# A Helical Binder on a Restriction Subunit's Greasy, Basic Surface

## The surface and the starting design

The surface this binder covers is mostly helical, with leucines and isoleucines set among lysines and arginines. It belongs to the specificity subunit (subunit S) of a restriction endonuclease from Macrococcus, the part of such enzymes that recognizes the DNA sequence. The binder is an 87-residue miniprotein. Structures and changes in binding alike come from a structure prediction model, and none has been measured in the lab.

Target sequence: MRIEEVAQVSAGTLVSRLKEDSQGTTYYLYDQYAHAKDQMKYLDYKHEYKPVTVSDTKNLVFVEKDDLIVNLSSCEVAYPDDEHVGFILPYNYCKIVINDANEIAPNYIRSWFNESPEARKQLHLITQGASLVKKLSIQQIKQLNITLPDIERQRLIGKIYYSRQIIKFKQRHKQHLLDILISNTLYTGGKK

Starting design: MSNEELEDRIYELSDESGRDRRRLRQIFKDLYRLLKERDPDMAEAVARAHIRNMAFLGDGRTPEELYAFLESDEDDDDDDDDDDRWD

The binder's first helix makes most of the contacts. Near its start, Leu6 and Ile10 pack on the target's Leu177 and Leu181; farther along, Asp30 forms a salt bridge with the target's Lys159, and Leu34 packs on Arg153 and Leu156. The C-terminal loop adds Arg85 and Trp86. Each mutant below is compared with the working design, the best one so far.

## Along the first helix and into the C-terminal loop

The first mutant carries two swaps on the first helix, glutamate 7 to lysine and arginine 23 to lysine. Together they are predicted to be an affinity-reducing change. In the working design, Glu7 packs on the target's Leu181, while Arg23 packs on Ile166 and Ile167 despite lying close to Lys170, a like charge. The model gives no reliable placement for either new lysine. A likely reason is charge: lysine 7 adds a positive group to an already basic surface, and lysine 23 keeps the one near Lys170. The working design stands.

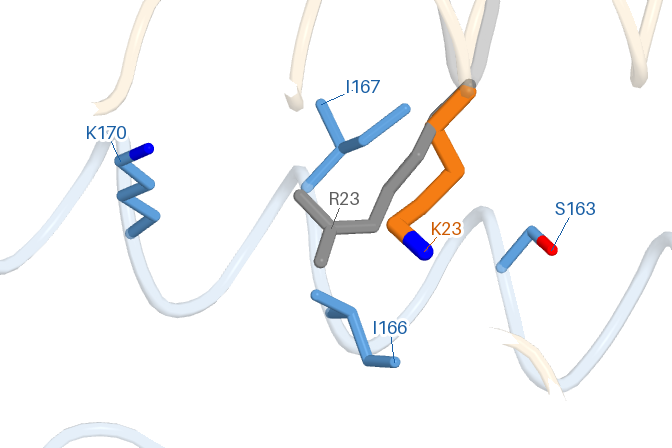
Close-up of the arginine 23 to lysine swap near the target's Ser163, Ile166, Ile167 and Lys170, with the old side chain in gray, the new one in orange and the target's residues in blue. Dashes in these pictures mark polar contacts in a single prediction; the text counts only contacts that most of the models share.

The next mutant has one swap in the C-terminal loop, arginine 85 to tyrosine. Set against the working design, its predicted binding is judged equivalent. Arg85 packs on the target's Tyr79 and its side chain hydrogen-bonds to that residue's backbone. Tyr85 instead packs on Phe169 and Lys170 and hydrogen-bonds to His173, while the binder's Asp82 gains a salt bridge with Lys170. The new contacts probably make up for the old ones. The swap is not carried forward.

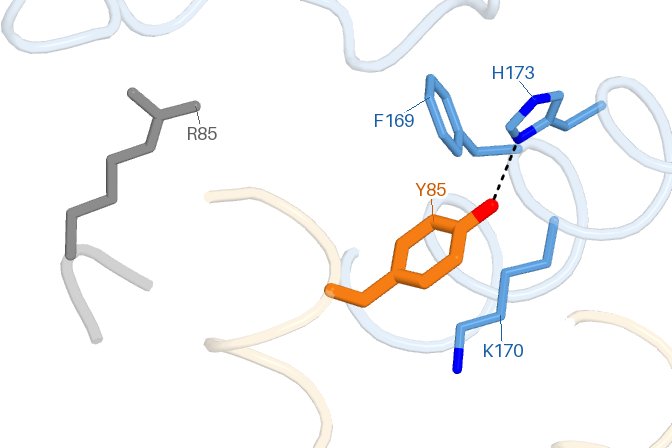
Close-up of the arginine 85 to tyrosine swap near the target's Phe169, Lys170 and His173.

Back on the first helix, a mutant combines leucine 24 to phenylalanine with leucine 34 to isoleucine. The pair is expected to weaken the complex with the target. Leu24 only grazes the target's Ile167, but Leu34 packs on Arg153, Leu156 and Ile157, and its backbone hydrogen-bonds to Arg153. Neither replacement is placed with confidence. Both remain hydrophobic, so a change of size or shape is a likelier cause than polarity. The working design is unchanged.

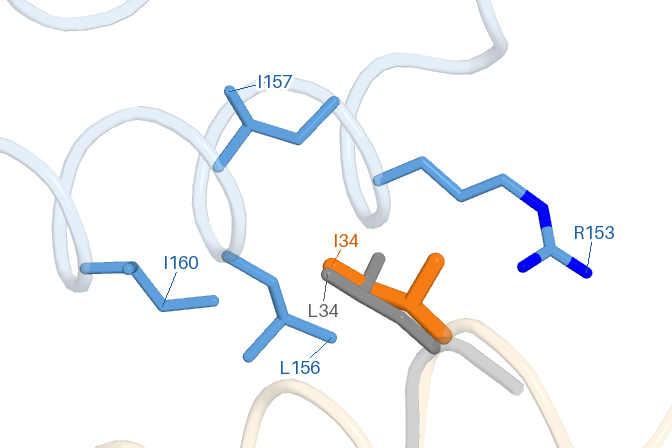
Close-up of the leucine 34 to isoleucine swap near the target's Arg153, Leu156, Ile157 and Ile160.

## The middle of the helix and the loop's end

The next mutant changes leucine 31 to glutamate, midway along the first helix. Following this swap, the binder is predicted to bind the target much more strongly. Leu31 packs on the target's Ile160; Glu31 packs on Leu156, and the whole pose shifts. Leu13 and Glu16 now pack on Lys170, and Asp20 on Ile167. Arg23 gives up its packing on Ile166 and Ile167, but also its closeness to Lys170. Relief of that repulsion may be part of the gain. Glutamate 31 is carried forward.

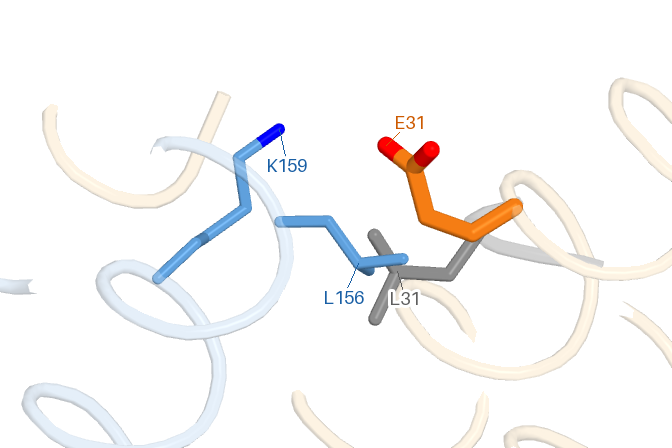
Close-up of the leucine 31 to glutamate swap near the target's Leu156 and Lys159.

Position 31 changes again, glutamate 31 to arginine, together with arginine 85 to glutamine. The predicted outcome, with the working design as the point of comparison, is a wash. Arg31 packs on the target's Leu156 just as Glu31 does, and in the shifted pose residue 85 has no steady contact before or after. Elsewhere, Asn53 gains a hydrogen bond to Arg164, while Asp39 loses a salt bridge with Arg153. Such exchanges may simply balance. Neither swap is kept.

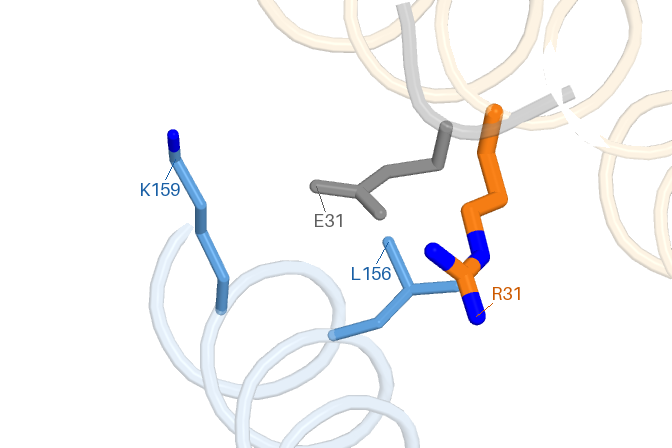
Close-up of the glutamate 31 to arginine swap near the target's Leu156 and Lys159.

Another pair joins helix and loop: leucine 34 to tyrosine and tryptophan 86 to tyrosine. In the model, this is an affinity-enhancing change. Since the pose shifted, Leu34 has had no steady contact. Tyr34 hydrogen-bonds to the target's Asp150 and packs on Asp150, Glu152, Arg153 and Leu156. Tyr86 keeps Trp86's packing on Ser163 and Ile166, adds Tyr162, and makes a backbone hydrogen bond to Asn107. Glu31 also gains a salt bridge with Arg153. Tyrosine probably suits these mixed surroundings because it is both aromatic and polar, though the pair shares the credit. Both tyrosines are carried forward.

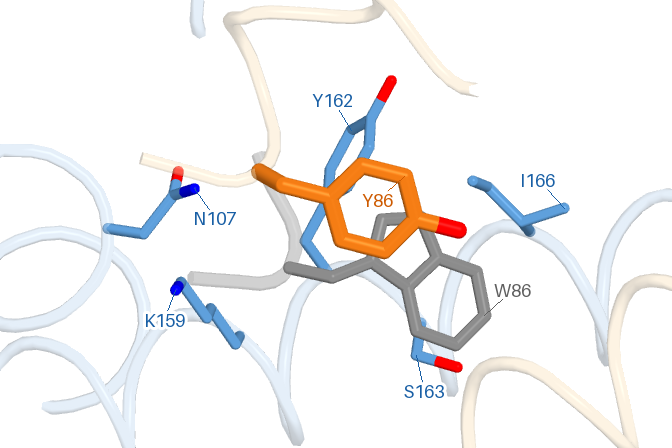
Close-up of the tryptophan 86 to tyrosine swap near the target's Asn107, Lys159, Tyr162, Ser163 and Ile166.

## The greasy patch under the helix's first turns

The next mutant pairs leucine 6 to asparagine with leucine 13 to methionine. Scored against the working design, its predicted binding is judged worse. Leu6 packs on the target's Leu177, Ile180 and Leu181, whereas Asn6 makes only slight contact with the first two. Met13 keeps all of Leu13's neighbors: Lys170, His173 and Lys174. The likelier weak point is therefore asparagine, a polar side chain on a greasy patch, although the swaps were not separated. The working design stays.

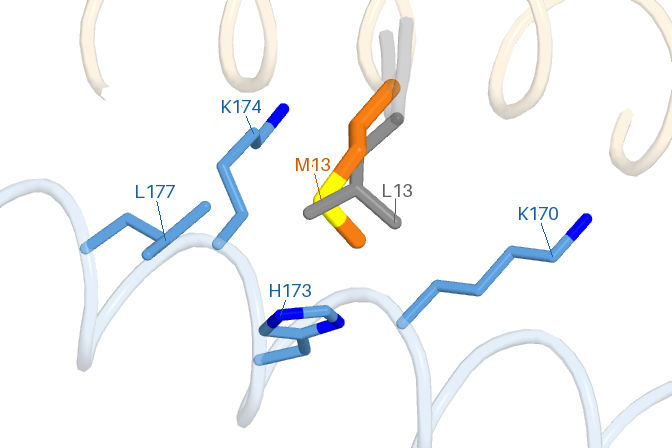
Close-up of the leucine 13 to methionine swap near the target's Lys170, His173, Lys174 and Leu177.

One turn along, isoleucine 10 to lysine is combined with aspartate 87 to phenylalanine at the end of the chain. The two swaps are expected to weaken the complex greatly. Ile10 packs on the target's Lys174, Leu177 and Leu178, and Asp87 forms a salt bridge with Lys159. The model does not settle either replacement at the interface. Each swap seems to spoil a match, putting a charge against leucines or removing one that pairs with a lysine. Neither is kept.

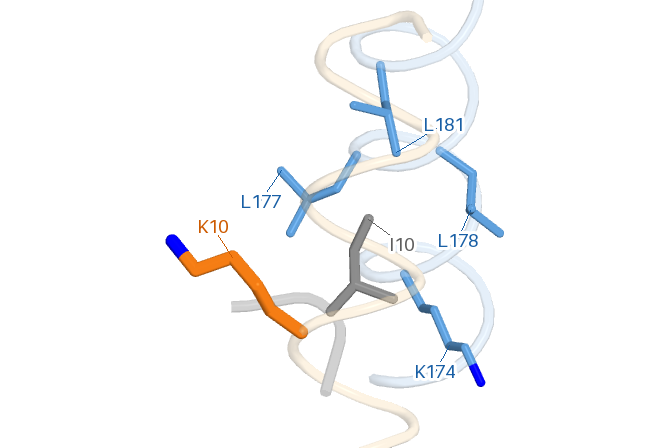
Close-up of the isoleucine 10 to lysine swap near the target's Lys174, Leu177, Leu178 and Leu181.

## Around position 34 and the helix's basic neighbors

A further mutant changes both new tyrosines, tyrosine 34 to lysine and tyrosine 86 to glutamine. With these swaps, the binder is predicted to bind the target more weakly. Lys34 has only a light touch on the target's Glu152, in place of Tyr34's hydrogen bond to Asp150 and its broad packing. Gln86 has no steady contact, where Tyr86 packs on Tyr162, Ser163 and Ile166. Loss of the two aromatic rings is a plausible cause. The tyrosines remain.

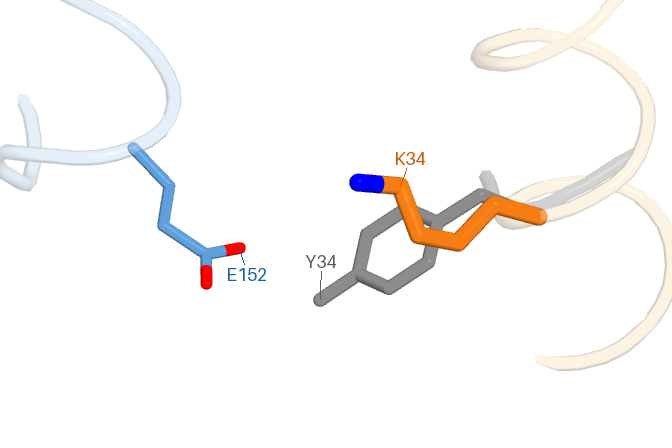
Close-up of the tyrosine 34 to lysine swap near the target's Glu152.

The next pair lies wholly on the first helix: glutamate 16 to tryptophan and tyrosine 34 to histidine. The predicted outcome, relative to the working design, is a large loss. Trp16 still packs on the target's Lys170 but cannot keep Glu16's salt bridge with it, because it carries no charge. His34 reaches nothing steadily, and Glu31 loses its salt bridge with Arg153. The two swaps cannot be told apart here, and neither is carried forward.

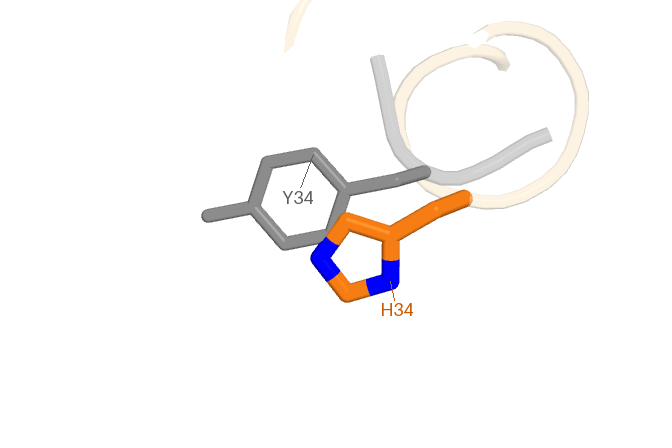
Close-up of the tyrosine 34 to histidine swap, with no target residue near enough to be drawn.

A smaller edit follows, serine 17 to threonine, also on the first helix. It is predicted to be a strongly affinity-reducing change. Ser17 has only marginal contact with the target's Lys170, and the model offers no trustworthy position for Thr17. The contacts do not explain so large an effect. Threonine keeps the hydroxyl and adds a methyl group, so crowding is possible but unproven. Serine stays.

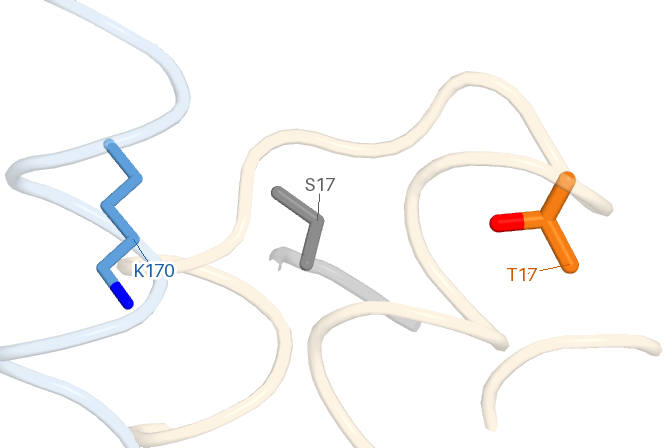
Close-up of the serine 17 to threonine swap near the target's Lys170.

## The loop, the helix and a position off the interface

In the C-terminal loop, the next swap is arginine 85 to lysine. Compared with the working design, the mutant's predicted binding is judged worse. Arg85 now packs on the target's Tyr79 and Tyr162, hydrogen-bonds to Tyr162, and makes a backbone hydrogen bond to Asn107. Lys85 keeps the backbone bond and the packing on Tyr162 but loses the rest. The positive charge is the same, so arginine's larger polar group may be what counts in this pose. Arginine stays.

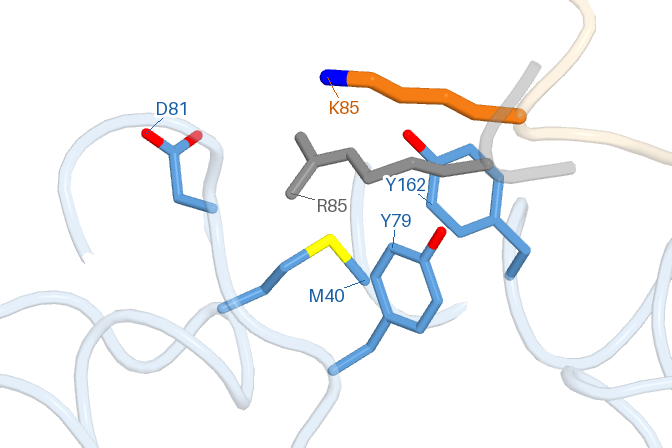
Close-up of the arginine 85 to lysine swap near the target's Met40, Tyr79, Asp81 and Tyr162.

On the first helix, glutamate 16 to glutamine is combined with leucine 35 to phenylalanine. The pair is expected to weaken the complex with the target severely. Gln16 packs on the target's Lys170 but, being uncharged, loses the salt bridge. Phe35 packs on Arg153 as Leu35 does. Glu31 and Tyr34 both lose contact with Arg153. The missing charge at position 16 is a reasonable suspect, though phenylalanine 35 cannot be cleared. Neither swap is kept.

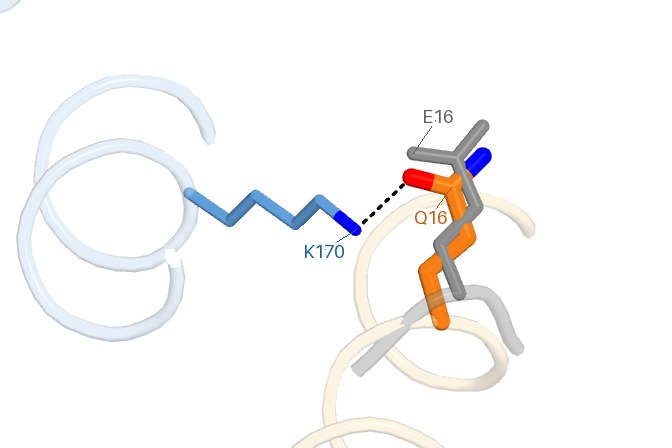
Close-up of the glutamate 16 to glutamine swap near the target's Lys170.

On the second helix, the next mutant changes glutamate 44 to alanine. After this swap, the binder is predicted to bind the target as strongly as before. Residue 44 has no steady contact with the target in either form, which probably explains the flat result. Arg38 does lose its salt bridge with the target's Glu152, without visible cost. Glutamate 44 stays.

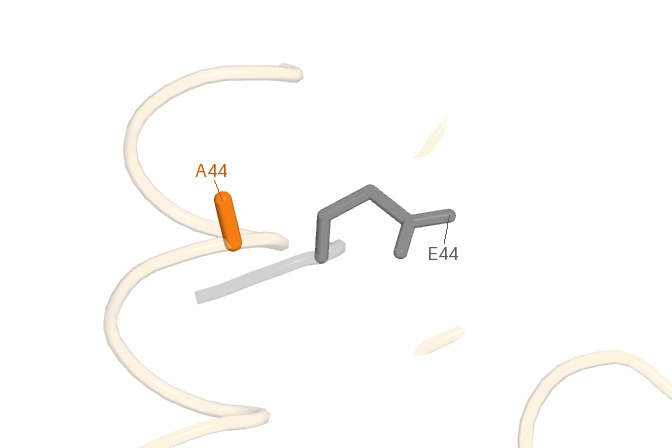
Close-up of the glutamate 44 to alanine swap, with no target residue near enough to be drawn.

## The helix again, from position 35 back to position 6

Two neighbors change together, tyrosine 34 to phenylalanine and leucine 35 to alanine. The predicted outcome, measured against the working design, is a loss. Phe34 keeps the ring but not the hydroxyl; it packs only on the target's Glu152 and no longer hydrogen-bonds to Asp150. Ala35 is too small to keep Leu35's packing on Arg153. Either swap could contribute, and both are dropped.

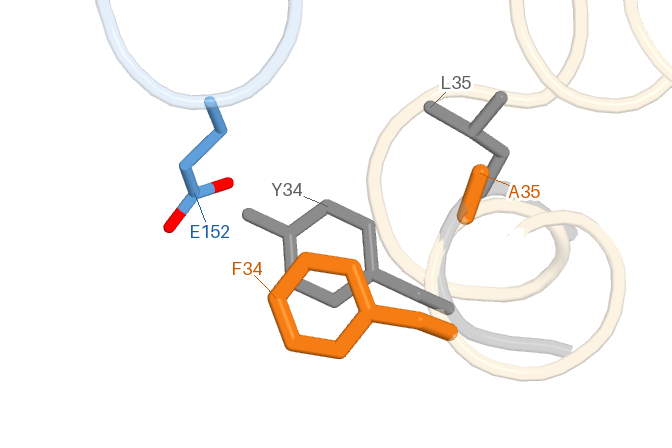
Close-up of the tyrosine 34 to phenylalanine and leucine 35 to alanine swaps near the target's Glu152.

The next mutant joins leucine 6 to tryptophan with tyrosine 34 to histidine. By prediction, this is a sharply affinity-reducing change. Trp6 packs on the target's Ile180 and Asn184 but gives up Leu177 and Leu181, perhaps because it is too bulky for leucine's place. His34 again has no steady contact. The damage cannot be divided between them, and the working design holds.

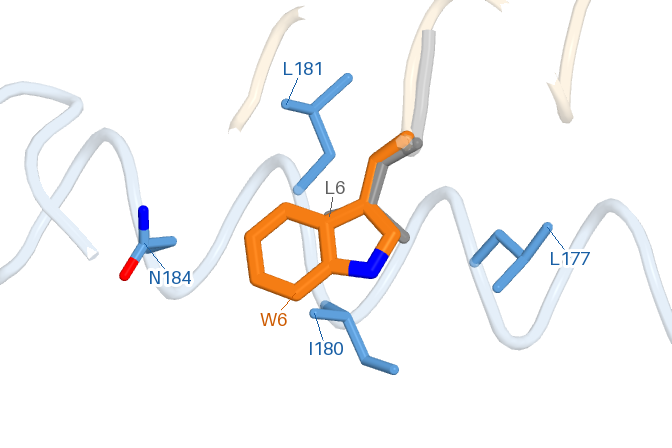
Close-up of the leucine 6 to tryptophan swap near the target's Leu177, Ile180, Leu181 and Asn184.

Histidine appears at position 34 once more, now with serine 14 to tryptophan. Against the working design, predicted binding is judged far worse. Ser14 hydrogen-bonds to the target's Lys174; Trp14 packs on that lysine without the bond. His34 only skims Glu152, and Asp87 loses its salt bridge with Lys159. Lost polar contacts are a likely factor, shared between the swaps. Neither is carried forward.

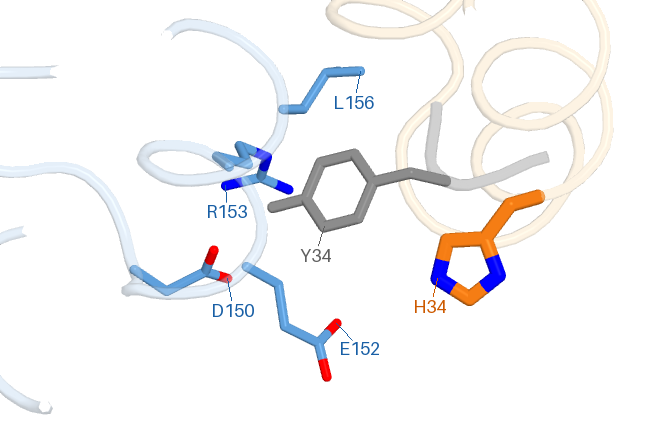
Close-up of the tyrosine 34 to histidine swap near the target's Asp150, Glu152, Arg153 and Leu156.

## The second helix and the acidic loop

The next mutant pairs asparagine 53 to aspartate, on the second helix, with aspartate 79 to valine, in the acidic loop. The pair is expected to strengthen the complex with the target. Asn53 has no steady contact, while Asp53 forms a salt bridge with the target's Arg164, as its negative charge allows. The binder's residue 79 touches nothing steadily in either form. Asp83 loses its contacts with Tyr162, and Arg85 its packing on the target's Tyr79. Asp53 offers the clearer explanation, but valine's share is untested. Both swaps are carried forward.

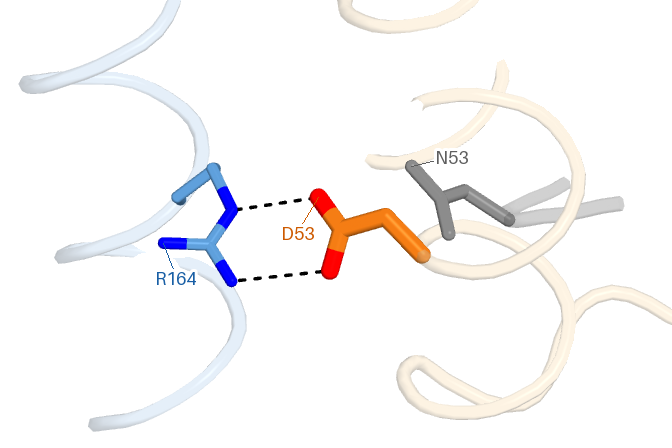
Close-up of the asparagine 53 to aspartate swap near the target's Arg164.

This mutant is the best design overall. It combines glutamate 31, tyrosine 34, tyrosine 86, aspartate 53 and valine 79, and is predicted to bind far more strongly than the starting design.

Final design: MSNEELEDRIYELSDESGRDRRRLRQIFKDEYRYLKERDPDMAEAVARAHIRDMAFLGDGRTPEELYAFLESDEDDDDVDDDDDRYD

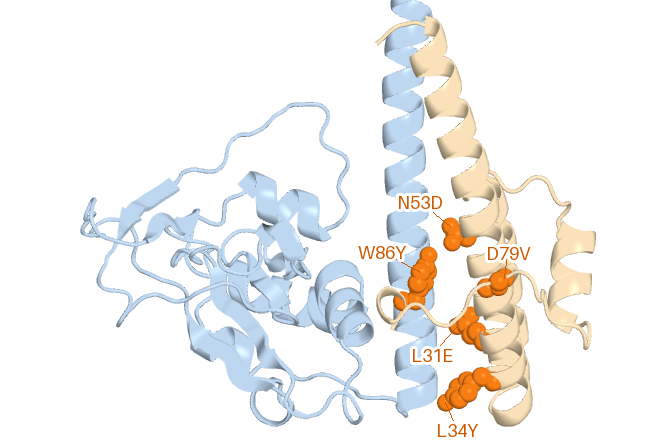
The whole final complex, with the target in pale blue, the binder in pale orange, and the side chains that differ from the start shown as orange spheres.

## What this target wants from a binder

The predictions favor a first helix that is greasy at its start and more polar farther along. Positions 6 and 10 face the target's Leu177 and its neighbors, and leucine and isoleucine serve well there; asparagine or tryptophan at 6, and lysine at 10, all appear in weaker mutants, though always with a second swap. At 16, glutamate pairs with Lys170, and both uncharged replacements come with large predicted losses, again in pairs. Serine 17 is best left alone, for reasons the contacts do not show.

Position 31 favors leaving leucine behind. Glutamate brings a large predicted gain by itself, yet arginine, tested alongside a change at 85, does about as well, so a negative charge is not clearly required. Position 34 favors tyrosine, with its ring and hydroxyl together: lysine, histidine and phenylalanine all accompany losses, but never alone.

In the loop, tyrosine 86 looks better than glutamine, and aspartate 87 is worth keeping for Lys159, each with the same doubt about paired swaps. Position 85 depends on the pose: it tolerates change early on, but later favors arginine over lysine. On the second helix, aspartate 53 can reach Arg164, while position 44 seems free to vary. Above all, the predictions advise against extra positive charge near the target's lysines, and against polar or oversized side chains on its leucine-rich patch.